The starting design is a nanobody modelled against ferrous iron transport protein A from a Clostridiales bacterium.

Target sequence: MPLTLMKPGETHVIRRISGPPDLRQRLGELGFVSGSDVTVVGGLGGDLILLVKGSRIALGQGMARHIHV

Starting nanobody: DVQLVESGGGSVQAGGSLRLSCAASGRLSSLRSMAWFRQAPGKEREFVVAIRLSDGSTSYADSVKGRFTISVDNAKDTVYLQMNSLKPEDTAVYYCAALVGSDPFGPLTIYWGLGTQVTVSS

Here is the predicted structure of the unmutated complex.
């Protein structure tokens, strides 16, 4: 399921990253890879604030929609 | 850069009301959303509410739905949080946040305010 459908406060394991190869590479460089934990801190309209390895990272909806848990 | 200044915090008894304000200044051309978060002592900072400035759409945490209302001024640089039916568990430092960025396919920048204390006594 896309991470954009999850409630704030929930921790999930990333199952898959979708999208064009360059977008997938950019997400991987930020730490979003299969098997990594991600917590939804908050969001609106598909834009997300995420906690990954202790850091808060905000992603625009075009990026965030490609993270599947 | 974006600067955020919160105000309106204070102490009230349970069942009372407070209204918080957050004024944004600086480079606001790519300001997408404003939000309120809160952090109680010893707990993680948690999402309360957000508003998208382009269309006024909102998202509320379940714990505050029906009690809290976010709004924005006509200039879209100040947001307000009306907090009604306050409970002791609402006690926290409330932080304003701004999400800034023009690229929906990239990371966004988060700016945080310094916070304003809200204390609800029983």

Numbering runs sequentially along each chain, without an antibody scheme. The nanobody's CDR3 lies along the target strand containing Ala58 and reaches the helical residues Arg26 and Met63. Its CDR1, CDR2 and framework meet the target's strands around Val41, Leu44, Asp47 and Ile49. All structures and outcomes here come from a structural model, so they are plausible predictions that no measurement has verified.

How would you describe the predicted impact of S59D with L108A on binding?

Result: Strongly negative, most likely. The binder's Leu108, in CDR3, packs against target Asp47, Ala58, Leu59 and Gly60, while its CDR2 Ser59 grazes target Gly43 and Leu44. The variant has no reliable pose. Shrinking the leucine could leave a cavity, but the new charge may also contribute.

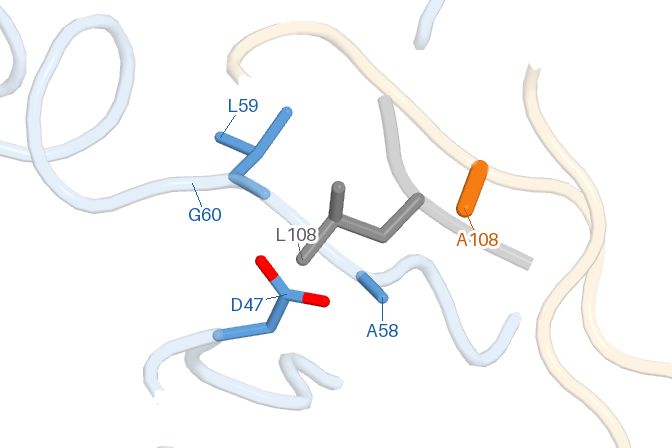
L108A beside target Asp47, Ala58, Leu59 and Gly60, with the old side chain gray, the new one orange and target residues blue. In every panel, a dashed line is a polar contact in that particular model; the text goes by what most predictions agree on, which may be fewer bonds.

Does L99F give the target a stronger predicted partner than the working design?

Result: No, a weaker one. The binder's Leu99, in CDR3, rests on target Ile49. With phenylalanine the model cannot place the binder confidently, perhaps because a rigid ring is too bulky here.

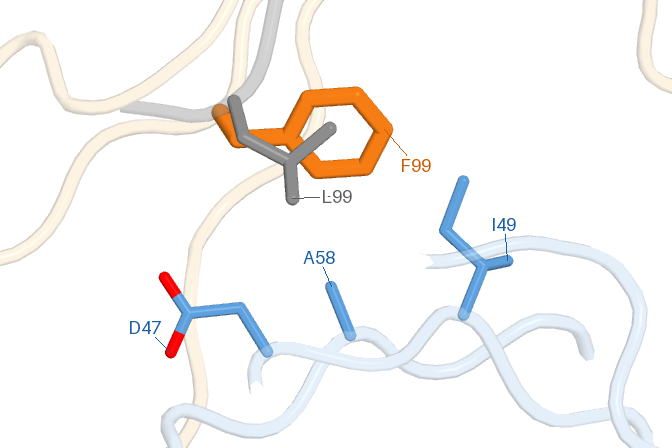
L99F near target Asp47, Ile49 and Ala58.

Is S57A predicted to disrupt association with the target?

Result: No, association is essentially unaffected. Serine and alanine at this CDR2 position both just brush target Leu44, so the hydroxyl seems dispensable. The working design keeps serine.

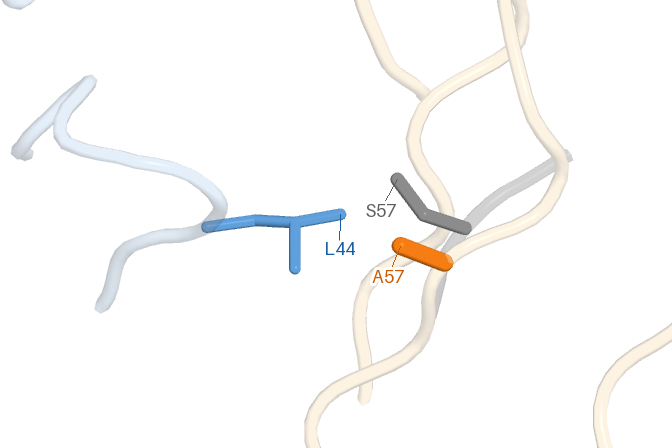
S57A near target Leu44.

Does the F105H variant enhance modelled binding?

Result: No, binding is about the same, and the substitution is dropped. Histidine loses this CDR3 phenylalanine's packing on target Gly62 but retains the backbone hydrogen bond to target Arg26, which may matter more.

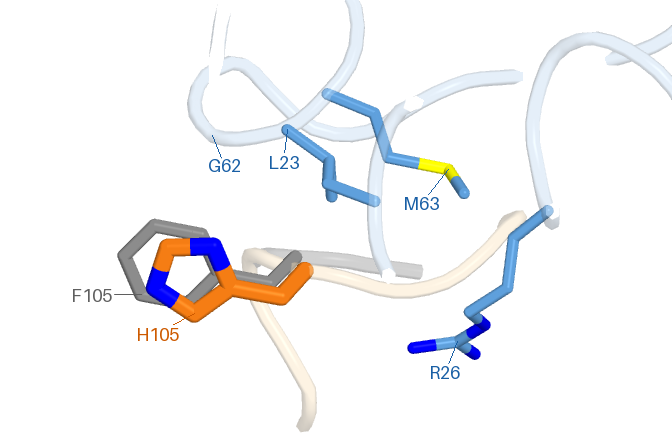
F105H near target Leu23, Arg26, Gly62 and Met63.

Would S57N leave the binder binding any differently in the model?

Result: No, essentially no differently. Asparagine only skims target Leu44, as serine does, suggesting a tolerant position at the interface's edge. Serine stays.

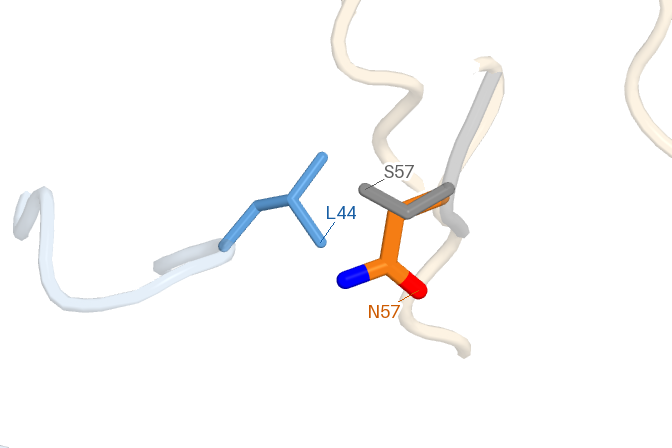
S57N beside target Leu44.

What is the predicted impact of R32D with S57A?

Result: Strongly negative, most likely. The binder's Arg32, in CDR1, forms a salt bridge with target Asp47, and the variant has no dependable pose. Since S57A alone changes little, the charge reversal is the probable cause.

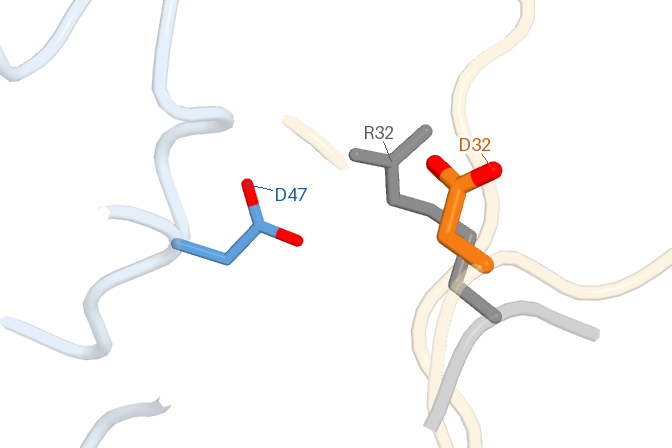
R32D near target Asp47.

Could you check whether T58V makes a stronger predicted partner?

Result: No, an equivalent one, so threonine remains. This CDR2 substitution trades a hydroxyl for a methyl group, but both residues lie at the fringe of target Leu44, apparently too far out to benefit.

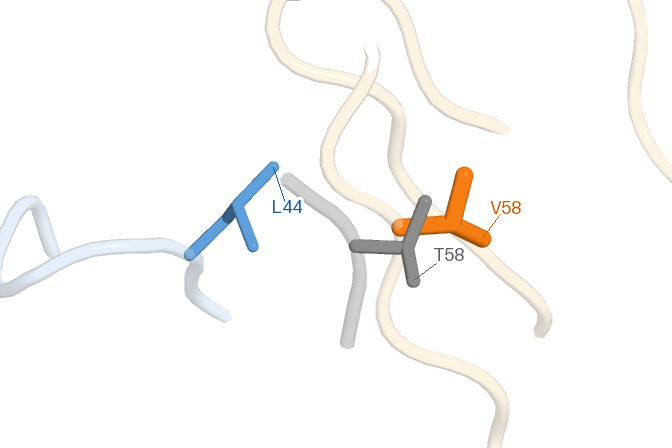
T58V near target Leu44.

Does P107L disrupt the modelled association?

Result: No, association is promoted, and this becomes the working design. The CDR3 proline packs on target Met63, whereas leucine lightly touches a broader, mostly hydrophobic patch including target Leu30, Ile57, Leu59 and Met63. The binder's Phe105 gains packing on target Asp22, Leu23 and Met63, although its Pro104 loses backbone hydrogen bonds to target Gly62 and Met63. Removing proline may let the loop settle differently.

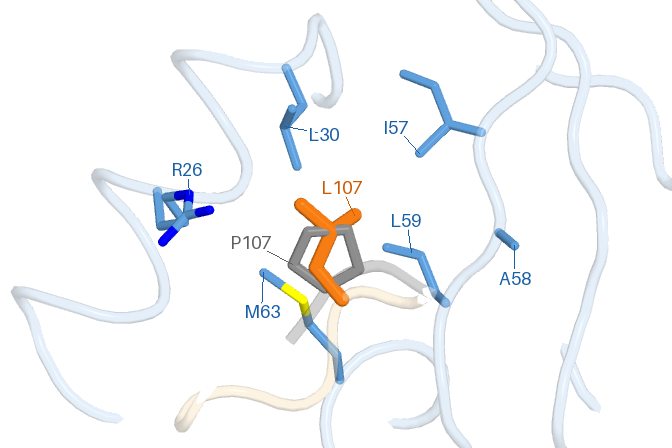
P107L among target Arg26, Leu30, Ile57, Ala58, Leu59 and Met63.

Is the L99S variant expected to enhance binding?

Result: No, it reduces binding. Serine loses leucine's packing on target Ile49 and finds no lasting replacement. Together with L99F, this suggests that a medium-sized aliphatic side chain fits best.

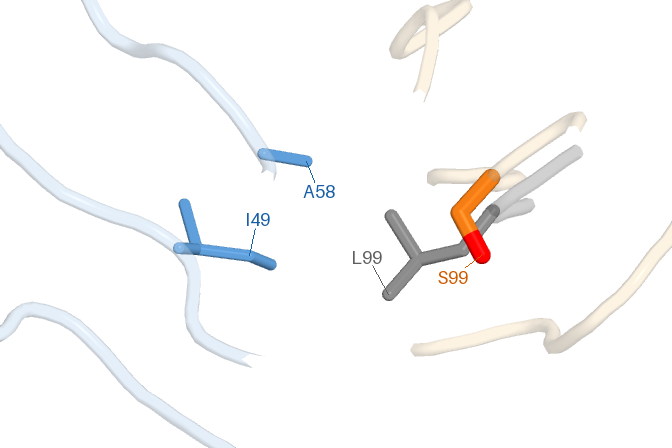
L99S near target Ile49 and Ala58.

Would R32D with S102A make the binder bind any differently?

Result: Yes, more weakly, as predicted by the model. The salt bridge to target Asp47 gives way to neighbouring negative charges, and the binder's Leu108 loses packing on target Leu59 and Gly60. Its CDR3 position 102 makes no stable contact before or after, so repulsion is the likelier explanation.

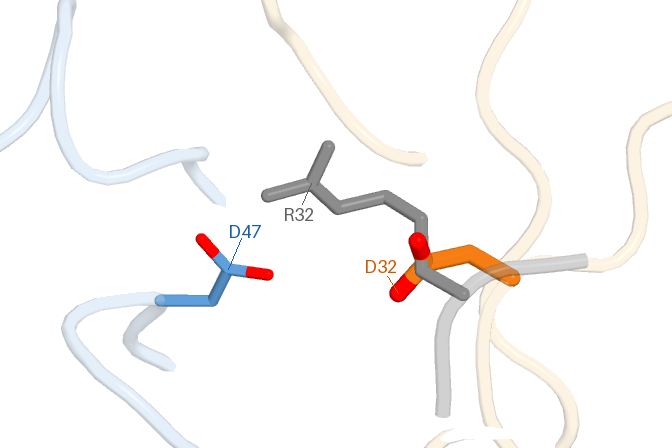
R32D beside target Asp47.

How would you describe the computed impact of R32D with D55S?

Result: Negative, most likely. The binder's Asp32 again faces target Asp47, while its CDR2 position 55 has no persistent contact either way. Every pairing with R32D fares worse, which points to the charge reversal.

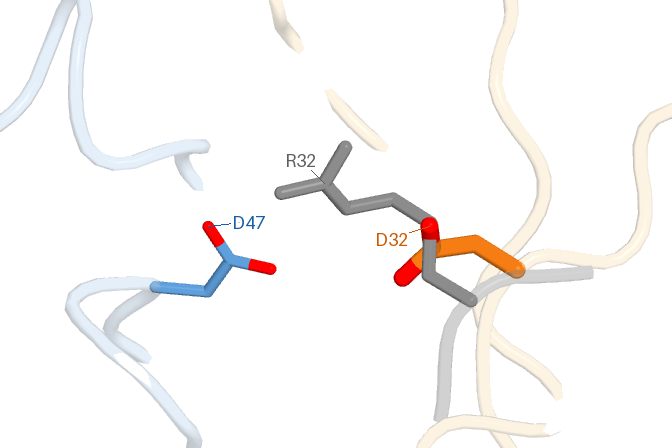
R32D shown with target Asp47.

Does S59F with L108Y give the target a stronger predicted partner?

Result: No, a far weaker one. In the working design, the binder's Ser59 hydrogen-bonds to the backbone of target Gly43 and packs on Leu44, while its Leu108 sits against the target's Ala58 strand. No trustworthy pose emerges with the two rings. Either could crowd its site, and their effects cannot be separated.

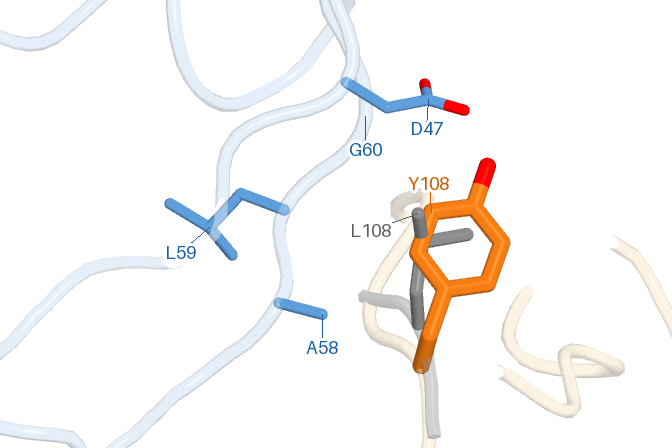
L108Y near target Asp47, Ala58, Leu59 and Gly60.

Is S33D with L107D predicted to disrupt association?

Result: Yes, association is weakened. The binder's Ser33, in CDR1, only grazes target Leu44, and aspartate there brings negative charge near target Asp47. The binder's Asp107 gains a salt bridge with target Arg26 but also lies against hydrophobic Leu30 and Met63. Repulsion, partial burial of a charge, or both may outweigh that gain.

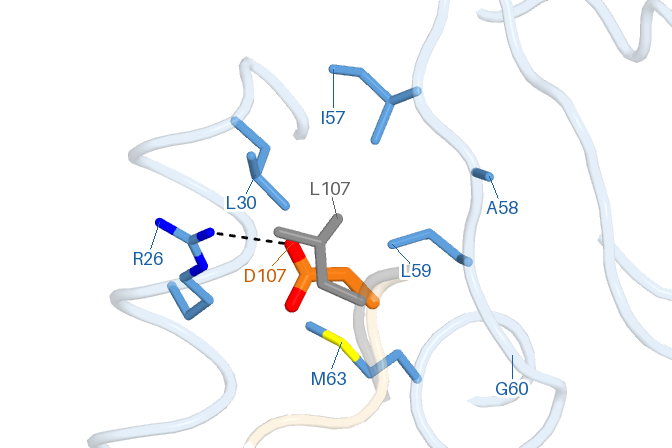
L107D among target Arg26, Leu30, Leu59 and Met63.

Does S33F with L107I enhance modelled binding?

Result: Yes, it enhances binding, and both substitutions enter the working design. The binder's Phe33 packs on target Gly43, Leu44 and Asp47, plausibly filling space that serine leaves empty. Its Ile107 packs on target Leu30 in place of leucine's diffuse contacts. Elsewhere, its Asp62 gains a salt bridge to target Lys7, while its Phe105 loses some helix packing. This round alone cannot divide the credit.

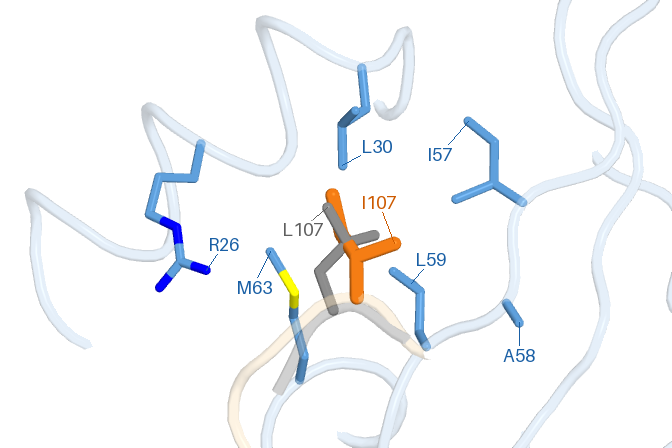
L107I among target Arg26, Leu30, Ile57, Leu59 and Met63.

Would G101R with I107L change predicted binding?

Result: Yes, it binds more strongly, and both are carried forward. The binder's CDR3 position 101 has no steady target contact as glycine or arginine, and its Leu107 resumes its light, broad contacts. Its Phe33 now reaches target Ile49 and its Arg52 forms a salt bridge with target Asp47, while the bridge to target Lys7 disappears. The substituted residues' own contacts do not explain the improvement.

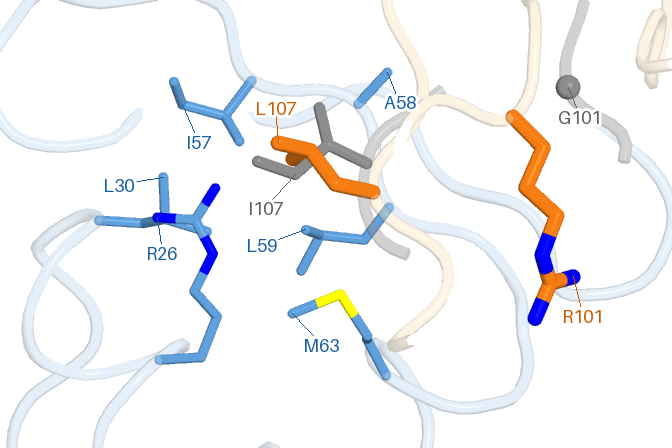
G101R and I107L, with target Arg26, Leu30, Ile57, Leu59 and Met63.

What impact is F33I expected to have on binding?

Result: Negative, most likely. Isoleucine keeps packing on target Leu44 and Asp47 but no longer reaches Ile49. This lone substitution suggests that phenylalanine's size and shape matter beyond its hydrophobicity.

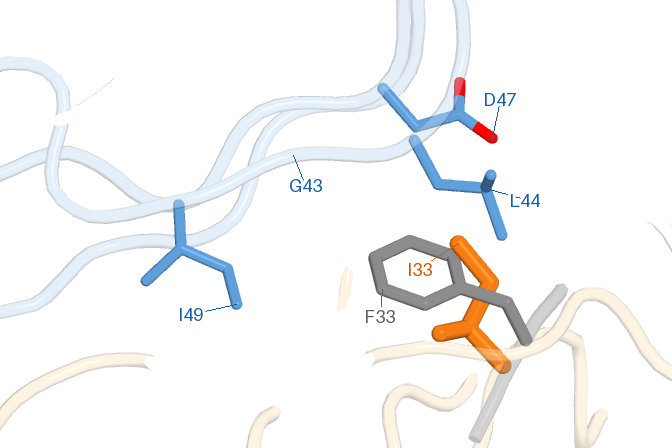
F33I near target Gly43, Leu44, Asp47 and Ile49.

Does F33S with I110L make a stronger predicted partner than the working design?

Result: No, a much weaker one. Serine gives up the ring's packing and merely brushes target Leu44. In CDR3, the binder's position 110 shifts its contact from target Ala58 to Ile49, and its Arg52 loses packing on target Leu44. Removing the ring probably hurts, though I110L may add to the loss.

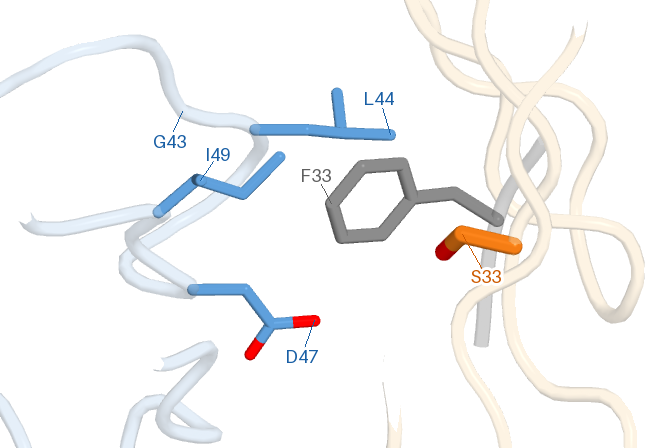
F33S near target Gly43, Leu44, Asp47 and Ile49.

The best design overall carries S33F, G101R and P107L. It is predicted to bind far better than the start, with a confidently modelled interface.

Final nanobody: DVQLVESGGGSVQAGGSLRLSCAASGRLSSLRFMAWFRQAPGKEREFVVAIRLSDGSTSYADSVKGRFTISVDNAKDTVYLQMNSLKPEDTAVYYCAALVRSDPFGLLTIYWGLGTQVTVSS

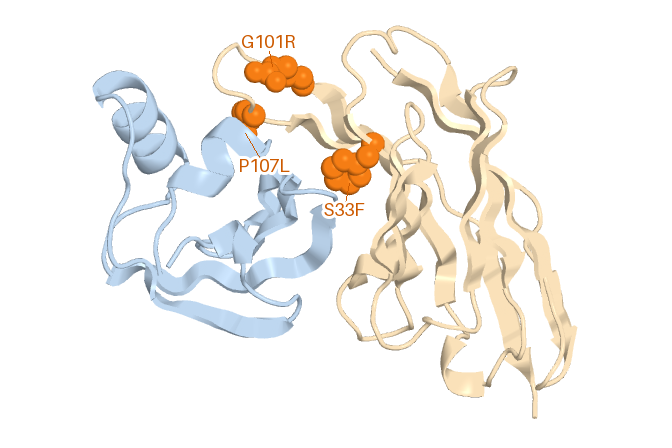
The whole final complex, with the target pale blue, the binder pale orange and side chains that differ from the start as orange spheres.

For this target, the predictions favor hydrophobic packing over its strands, with positive charge beside its Asp47. On the binder, that means an aromatic ring at 33 spanning target Leu44, Asp47 and Ile49, leucine at 99 against target Ile49, and arginine at 32, supported by Arg52. They also favor an aliphatic residue such as leucine at binder position 107, near target Leu30 and Met63.

The binder's Leu108 and Ser59 are best retained, although they are only ever changed together. Its backbone hydrogen bonds from Gly106 and Leu108 to target Gly60 and Ala58 appear in both the starting and final designs. Binder positions 57, 58 and 105 tolerate the modest changes tried. The predictions disfavor acidic side chains facing target Asp47, a ring or a small polar residue at binder position 99, and replacing the ring at 33 with something smaller.